Target, a DUF2867 domain-containing protein from Pseudomonadota: MQYSDQFLPQYQFREQHQRQIPATPQRVIIAAEHYRPEQDPFFRKMIQLREWPQRLLERTGCRPTSGHPPFSMDNFTLLERSHNFQLAYGLMGRFWEAGYGLTPVADIDFFTDTHLPGTARLLLTFQALPIDAQVSVLITETRVFCPDSASLKAFTPYWYLIRPVSGMIRRRMLSAIARNVTGG

Starting design, a 69-residue minibinder: DDDDDDDEEAEEFLEALAEAFIEGYRDEGMDDEEIRRAVKRTLGAAIRYFFGRDPRKVLELRAKAEALL

In silico complex, binder last:
Amino acid sequence: MQYSDQFLPQYQFREQHQRQIPATPQRVIIAAEHYRPEQDPFFRKMIQLREWPQRLLERTGCRPTSGHPPFSMDNFTLLERSHNFQLAYGLMGRFWEAGYGLTPVADIDFFTDTHLPGTARLLLTFQALPIDAQVSVLITETRVFCPDSASLKAFTPYWYLIRPVSGMIRRRMLSAIARNVTGG
Amino acid sequence: DDDDDDDEEAEEFLEALAEAFIEGYRDEGMDDEEIRRAVKRTLGAAIRYFFGRDPRKVLELRAKAEALL
Repeated sequence: MQYSDQFLPQYQFREQHQRQIPATPQRVIIAAEHYRPEQDPFFRKMIQLREWPQRLLERTGCRPTSGHPPFSMDNFTLLERSHNFQLAYGLMGRFWEAGYGLTPVADIDFFTDTHLPGTARLLLTFQALPIDAQVSVLITETRVFCPDSASLKAFTPYWYLIRPVSGMIRRRMLSAIARNVTGG
Repeated sequence: DDDDDDDEEAEEFLEALAEAFIEGYRDEGMDDEEIRRAVKRTLGAAIRYFFGRDPRKVLELRAKAEALL
């Protein structure tokens, strides 16, 4: 049974990345918890580019000028921090929409028990496991569950569009975490 | 009218996307041939997602995407 099964056992979409890091599981998971993807120039550029085609298609439409913050880890809810080597984050929304259609997630019970038509659930987990006394493997997994056929139909083409982007972001995240725990 | 503006913005979008991915993959140590293949797939996915309802536009943009690589 995988760690992610505790929070989102059913899903239509999944991606997983991992990297060996010469540090203890505790040091690795602390670094993962403190990682901020908006510090990555590639991530910031992808956020900017995501709005470009929608702005093109909605030339006369209102763009949010209310000071809505860019998408970041602040949008995720920490569901669990367990045994100093595991983290789980939850997000709910209509990610294929321009503003992501985010639904506030109060806690783990809300994430696991709440059914909202048309709203997808996204789980992001980190698990640092010892390989030997000096090396850990950091495993990160993303799962997405669409609760109905309408959301699945809308999200599926979006998932395949963003897979190269999310893969790159995750790869760069793991590299950055490795650098942070090794001092450089 | 609007088509001309859309074409220019679409090309600029693809250029920006290609440049970002080329730099990102190079930072992660991919060689030039792997980068070319990966960026081609990424641009193709974007073209199909945003412009897939217009087959002529898709062919035109794919040709321009190839020129970027």

The site was a largely helical, hydrophobic surface formed by two stretches of the target. One included F42, M46, L49, W52 and P53, and the other Y158, L161, P164, V165 and M168, with the basic R171 and R172 alongside. The binder met it with helices 1 and 2. All complexes described here were modelled, and all binding outcomes were predicted from them rather than measured.

## Variant 1: A16F and Y49N

Binder A16, in helix 1, lay against target W52, while Y49, in helix 2, covered target P157, Y158 and L161. Together, A16F and Y49N were predicted to impair binding severely and were dropped. The binder could no longer be placed reliably. Crowding at position 16 or loss of the ring at 49 could have been responsible.

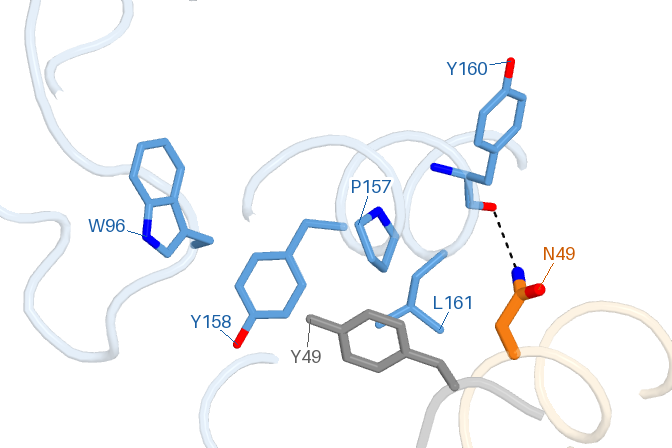
Binder Y49N, with the old side chain gray, the new one orange, and target residues including P157, Y158 and L161 blue. Each close-up shows one of several predicted models, with close polar atoms joined by dashes; only those that persist from model to model count as bonds in the text.

## Variant 2: F13W and A45R

Binder F13, in helix 1, contacted target L49, W52 and P53, whereas A45, in helix 2, only grazed target L161. With F13W and A45R, the design outperformed the start in silico and became the current lead. W13 kept the old contacts, reached target L56 and hydrogen-bonded to the target L49 backbone, which a phenylalanine ring cannot do. R45 brushed target Y160, L161 and P164, and binder E28 switched from target R172 to a salt bridge with R171. Either substitution may have supplied the gain.

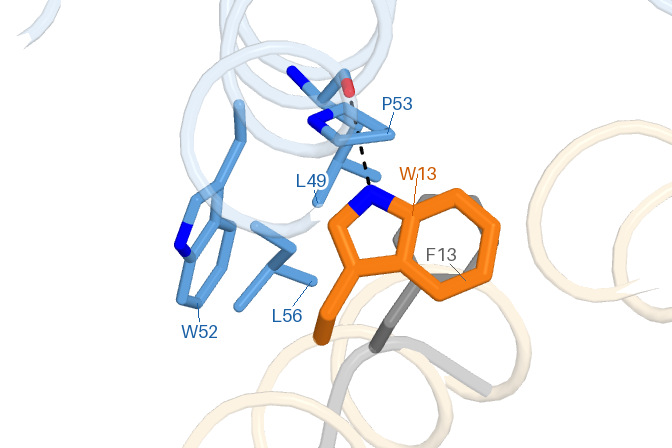
Binder F13W beside target L49, W52, P53 and L56.

## Variant 3: Y49F and E66D

Y49F removed the hydroxyl from the ring facing target P157, Y158 and L161, and E66D shortened a helix 3 residue with no stable target contact. The modelled interface improved, and both were carried forward. F49 retained target Y158 and L161, while D66 stayed unengaged. A less polar ring plausibly suited this hydrophobic patch, although its effect was not isolated.

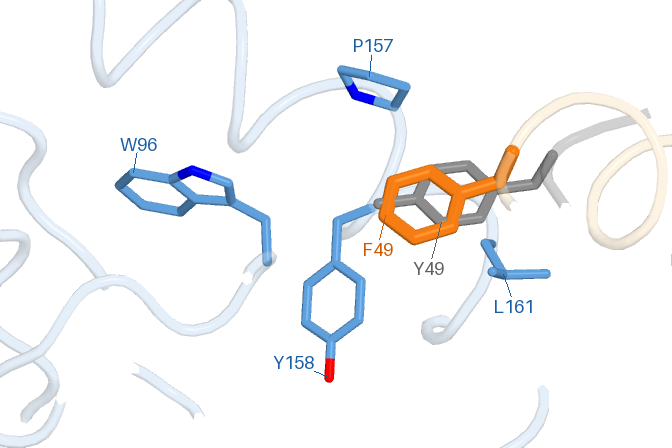
Binder Y49F among target W96, P157, Y158 and L161.

## Variant 4: A20V

Binder A20, in helix 1, lightly touched target F42, K45, M46 and L49. A20V underperformed the current lead in silico and was not kept. Valine packed against all four, but binder F21 lost target M168, and binder F50 and F51 also lost contacts. The branched side chain may have filled its own space at the expense of the wider fit.

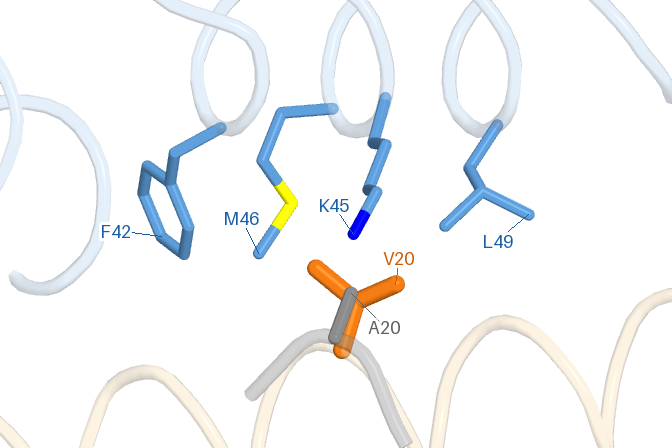
Binder A20V facing target F42, K45, M46 and L49.

## Variant 5: W13F and F50Y

W13F reverted the residue hydrogen-bonded to target L49, and F50Y added a hydroxyl to the helix 2 ring resting on target P53 and Q54. The pair was predicted to be neutral, so the current lead stood. F13 still contacted target L49, W52 and P53, and Y50 met target P53 and L161. Unless the two effects cancelled, the tryptophan's hydrogen bond was worth little.

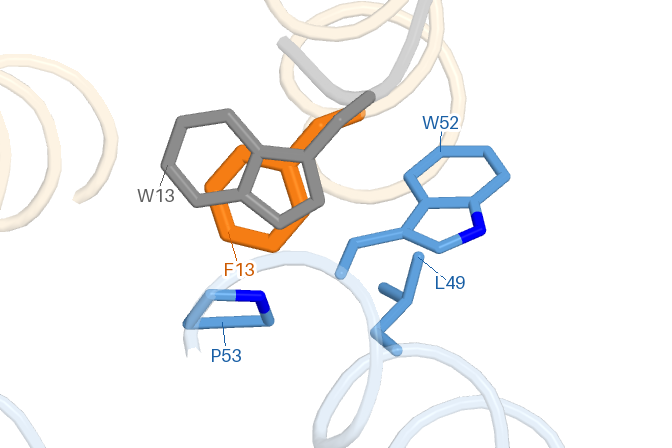
Binder W13F with target L49, W52 and P53.

## Variant 6: G24W and E28S

In helix 1, binder G24 sat close to target F42 and M168, and E28 contacted target M168 and formed a salt bridge with R171. G24W with E28S was predicted to be strongly deleterious and was discarded. No dependable binding pose emerged. Tryptophan may have been too large for the space left by glycine, and serine could not replace the charge pair.

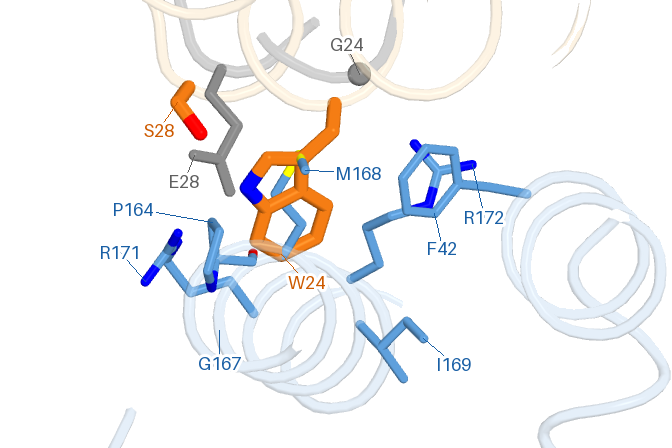
Binder G24W and E28S laid onto the earlier design's pose, near target F42, M168, R171 and R172.

## Variant 7: R45W

Binder R45 hydrogen-bonded to the backbone of target Y160 and leaned on L161. With R45W, the modelled interface deteriorated sharply, so arginine stayed. Tryptophan only skimmed target Y160, and the binder shifted, rearranging its helix 1 contacts. A rigid indole probably could not match the flexible reach of arginine to the backbone.

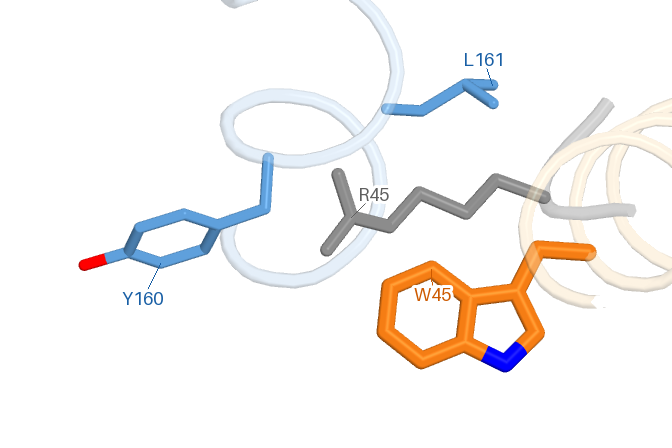
Binder R45W next to target Y160 and L161.

## Variant 8: F50Y

F50Y was now made alone, on the ring touching target P53 and Q54. It performed about as well as the current lead in silico and was not adopted. Y50 kept target P53 and hydrogen-bonded to the target R50 backbone, perhaps only repaying the cost of taking its hydroxyl out of water. This suggested that W13F had also been nearly neutral in variant 5.

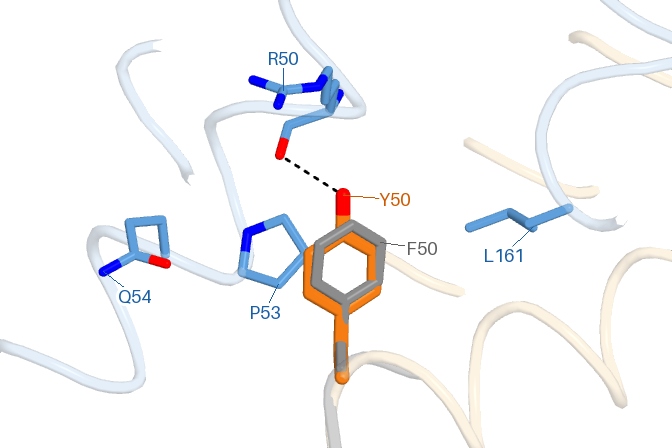
Binder F50Y near target R50, P53, Q54 and L161.

## Variant 9: E9L and E12F

Binder E9 and E12, in helix 1, both lay against target W52, and E9 also hydrogen-bonded to it and touched target L56. The hydrophobic substitutions E9L and E12F were predicted to impair binding greatly and were rejected. L9 kept only target L56, and F12 found no lasting partner. The glutamates apparently held target W52 in a way that extra hydrophobicity could not replace.

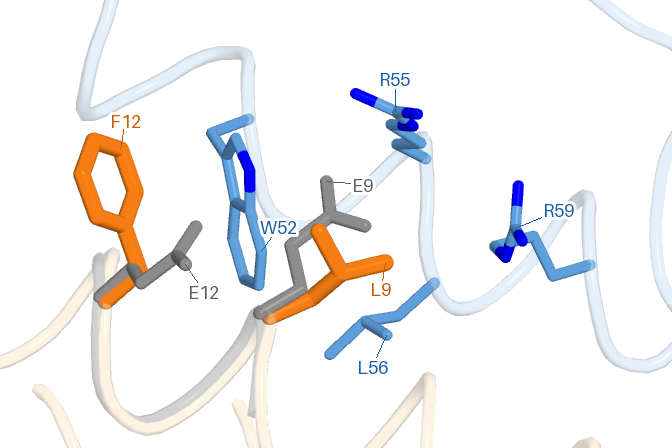
Binder E9L and E12F with target W52, R55, L56 and R59.

## Variant 10: D6Q and A46Q

Binder D6, in helix 1, rested on target L56, and A46, in helix 2, just reached target L161. The variant carrying D6Q and A46Q underperformed by a wide margin in silico, leaving the current lead unchanged. Q6 merely grazed target T60, while Q46 packed against target L161 and hydrogen-bonded to its backbone. Lost packing or charge at position 6, or bulk at 46, may have outweighed the new bond.

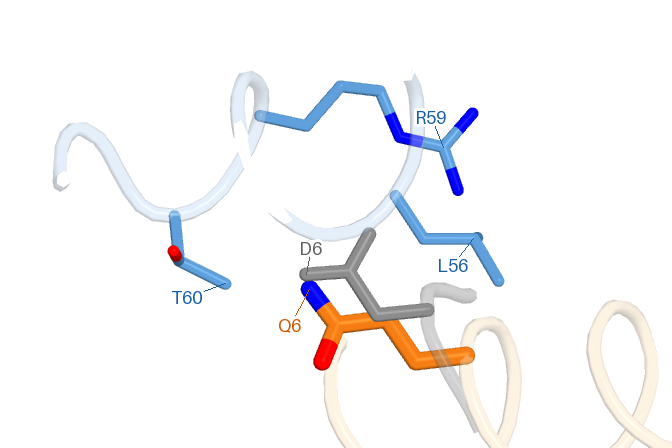
Binder D6Q beside target L56, R59 and T60.

## Variant 11: A10I and W13M

A10I enlarged a helix 1 residue in slight contact with target L56, and W13M removed the ring lying on target L49, W52 and P53. The modelled interface deteriorated markedly, and neither was retained. Both new side chains contacted only target W52, which lost its hydrogen bond to binder E9 and its packing with E12. Methionine probably replaced the flat ring poorly, though isoleucine may also have disturbed its neighbours.

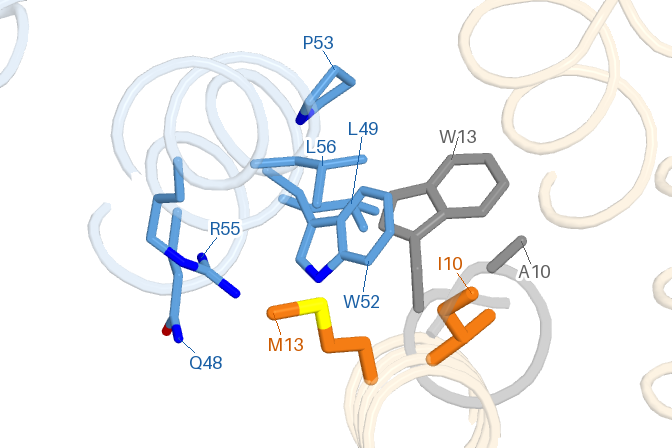
Binder W13M and A10I near target L49, W52, P53 and L56.

## Variant 12: F51I

Binder F51, in helix 2, spanned target P53, L56 and L57. F51I was predicted to be deleterious and was set aside. Isoleucine made no persistent target contact, suggesting that this patch needed the reach of the ring as well as its hydrophobicity.

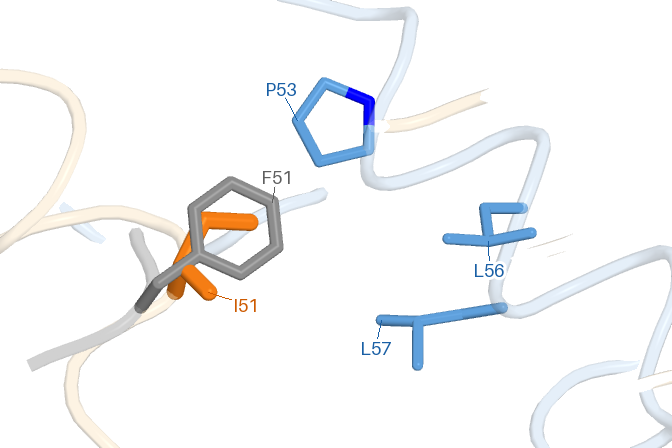
Binder F51I opposite target P53, L56 and L57.

## Variant 13: F21M

Binder F21, in helix 1, packed against target M46, V165 and M168. F21M was predicted to improve binding, and this variant became the current lead. M21 kept target V165 and M168 but not M46, and nothing was gained elsewhere, so the contacts did not explain the result. A flexible side chain may simply have fitted with less strain.

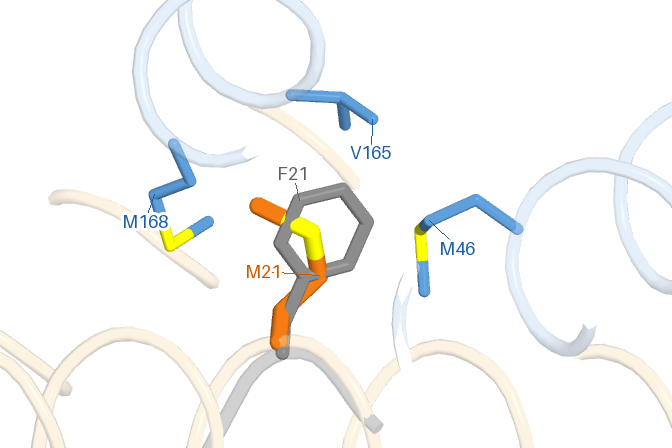
Binder F21M among target M46, V165 and M168.

## Variant 14: E9K and A20D

Binder E9 now formed a salt bridge with target R59 besides its hydrogen bond to W52, and A20 still skirted target F42, K45, M46 and L49. Combining E9K with A20D was predicted to be highly deleterious, and both were dropped. The binder moved, K9 lost steady contact, and D20 touched the target only lightly. Repulsion from target R59 and a charge placed against a mostly hydrophobic patch were both plausible causes.

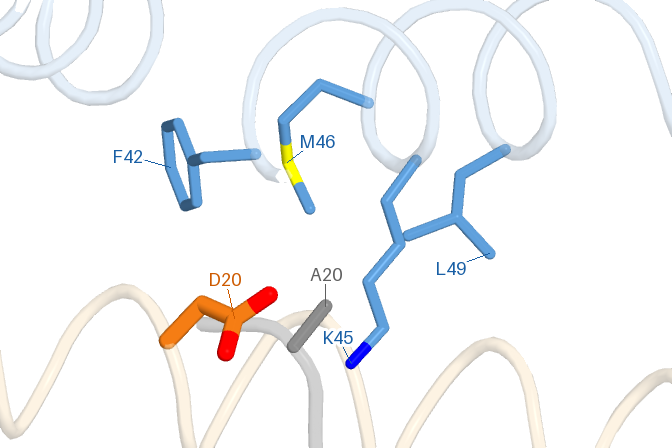
Binder A20D facing target F42, K45, M46 and L49.

## Variant 15: F50Y with M21 in place

F50Y was repeated in the current lead, where binder F50 contacted target R50 and P53. Predicted binding was essentially unchanged, and phenylalanine stayed. Tyrosine again kept target P53 and hydrogen-bonded to the target R50 backbone, apparently for no net gain.

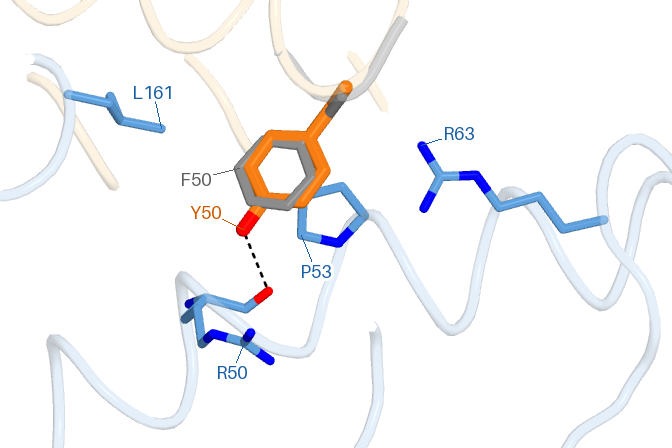
Binder F50Y with target R50, P53, R63 and L161.

## Variant 16: E8D and T42F

Binder E8, in helix 1, had no regular target partner, and T42, in helix 2, brushed target L161 and P164. E8D with T42F was predicted to be neutral and was not carried forward. D8 remained unengaged, while the new ring packed against target L161, P164 and V165. That may have been offset by losses elsewhere, including binder M21 packing on target M168 and binder R45 on target Y160.

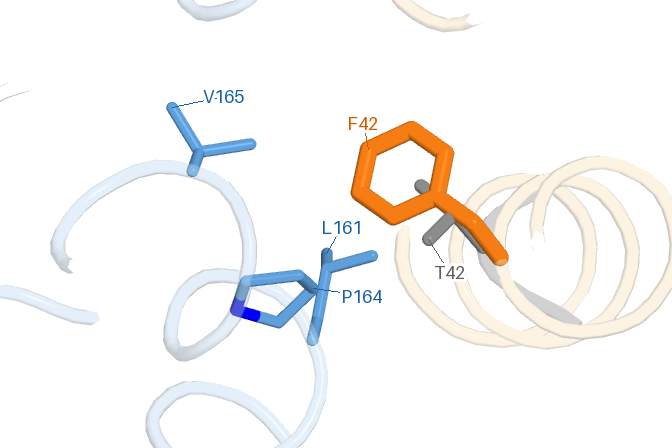
Binder T42F beside target L161, P164 and V165.

## The resulting design

The best design overall was variant 13: DDDDDDDEEAEEWLEALAEAMIEGYRDEGMDDEEIRRAVKRTLGRAIRFFFGRDPRKVLELRAKADALL

It carried F13W, F21M, A45R, Y49F and E66D, had a confidently modelled interface, and far outperformed the starting design in silico.

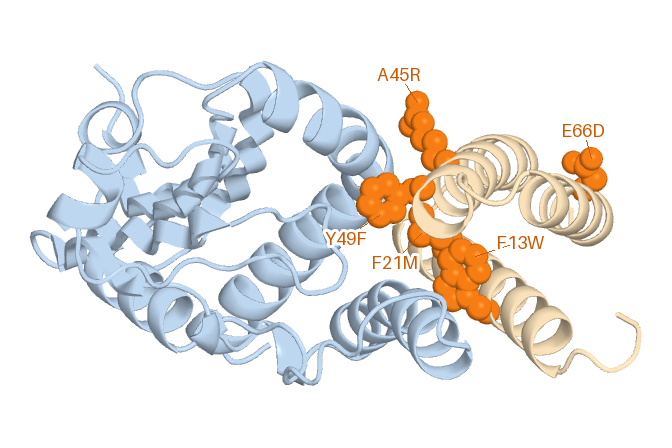
The whole final complex, with the target pale blue, the binder pale orange, and side chains that differ from the start as orange spheres.

The predictions favored aromatic binder residues around target L49, W52, P53 and L56: tryptophan or phenylalanine at position 13, phenylalanine or tyrosine at 50, and phenylalanine at 51. Across the site, they favored methionine at binder position 21, against target V165 and M168, the only gain traced to a single substitution. Binder F49, on target W96, Y158 and L161, and binder R45, reaching the target Y160 backbone, each arrived in a pair predicted to be beneficial.

Around this core, the preferred models kept acidic binder residues. D6 lay on target L56, E9 and E12 held target W52, and E9, D27 and E28 paired with target R59, R172 and R171, respectively. The predictions also favored leaving binder positions 20 and 24 small, although the evidence for 24 and for the acids tested came only from paired substitutions.

The changes to avoid, on these predictions, were added bulk along the close-fitting face of helix 1, loss of the rings at binder positions 13, 49 or 51, tryptophan at 45, and removal or reversal of the contacting acidic charges. An extra hydrogen bond or more local packing was not by itself enough to improve predicted binding.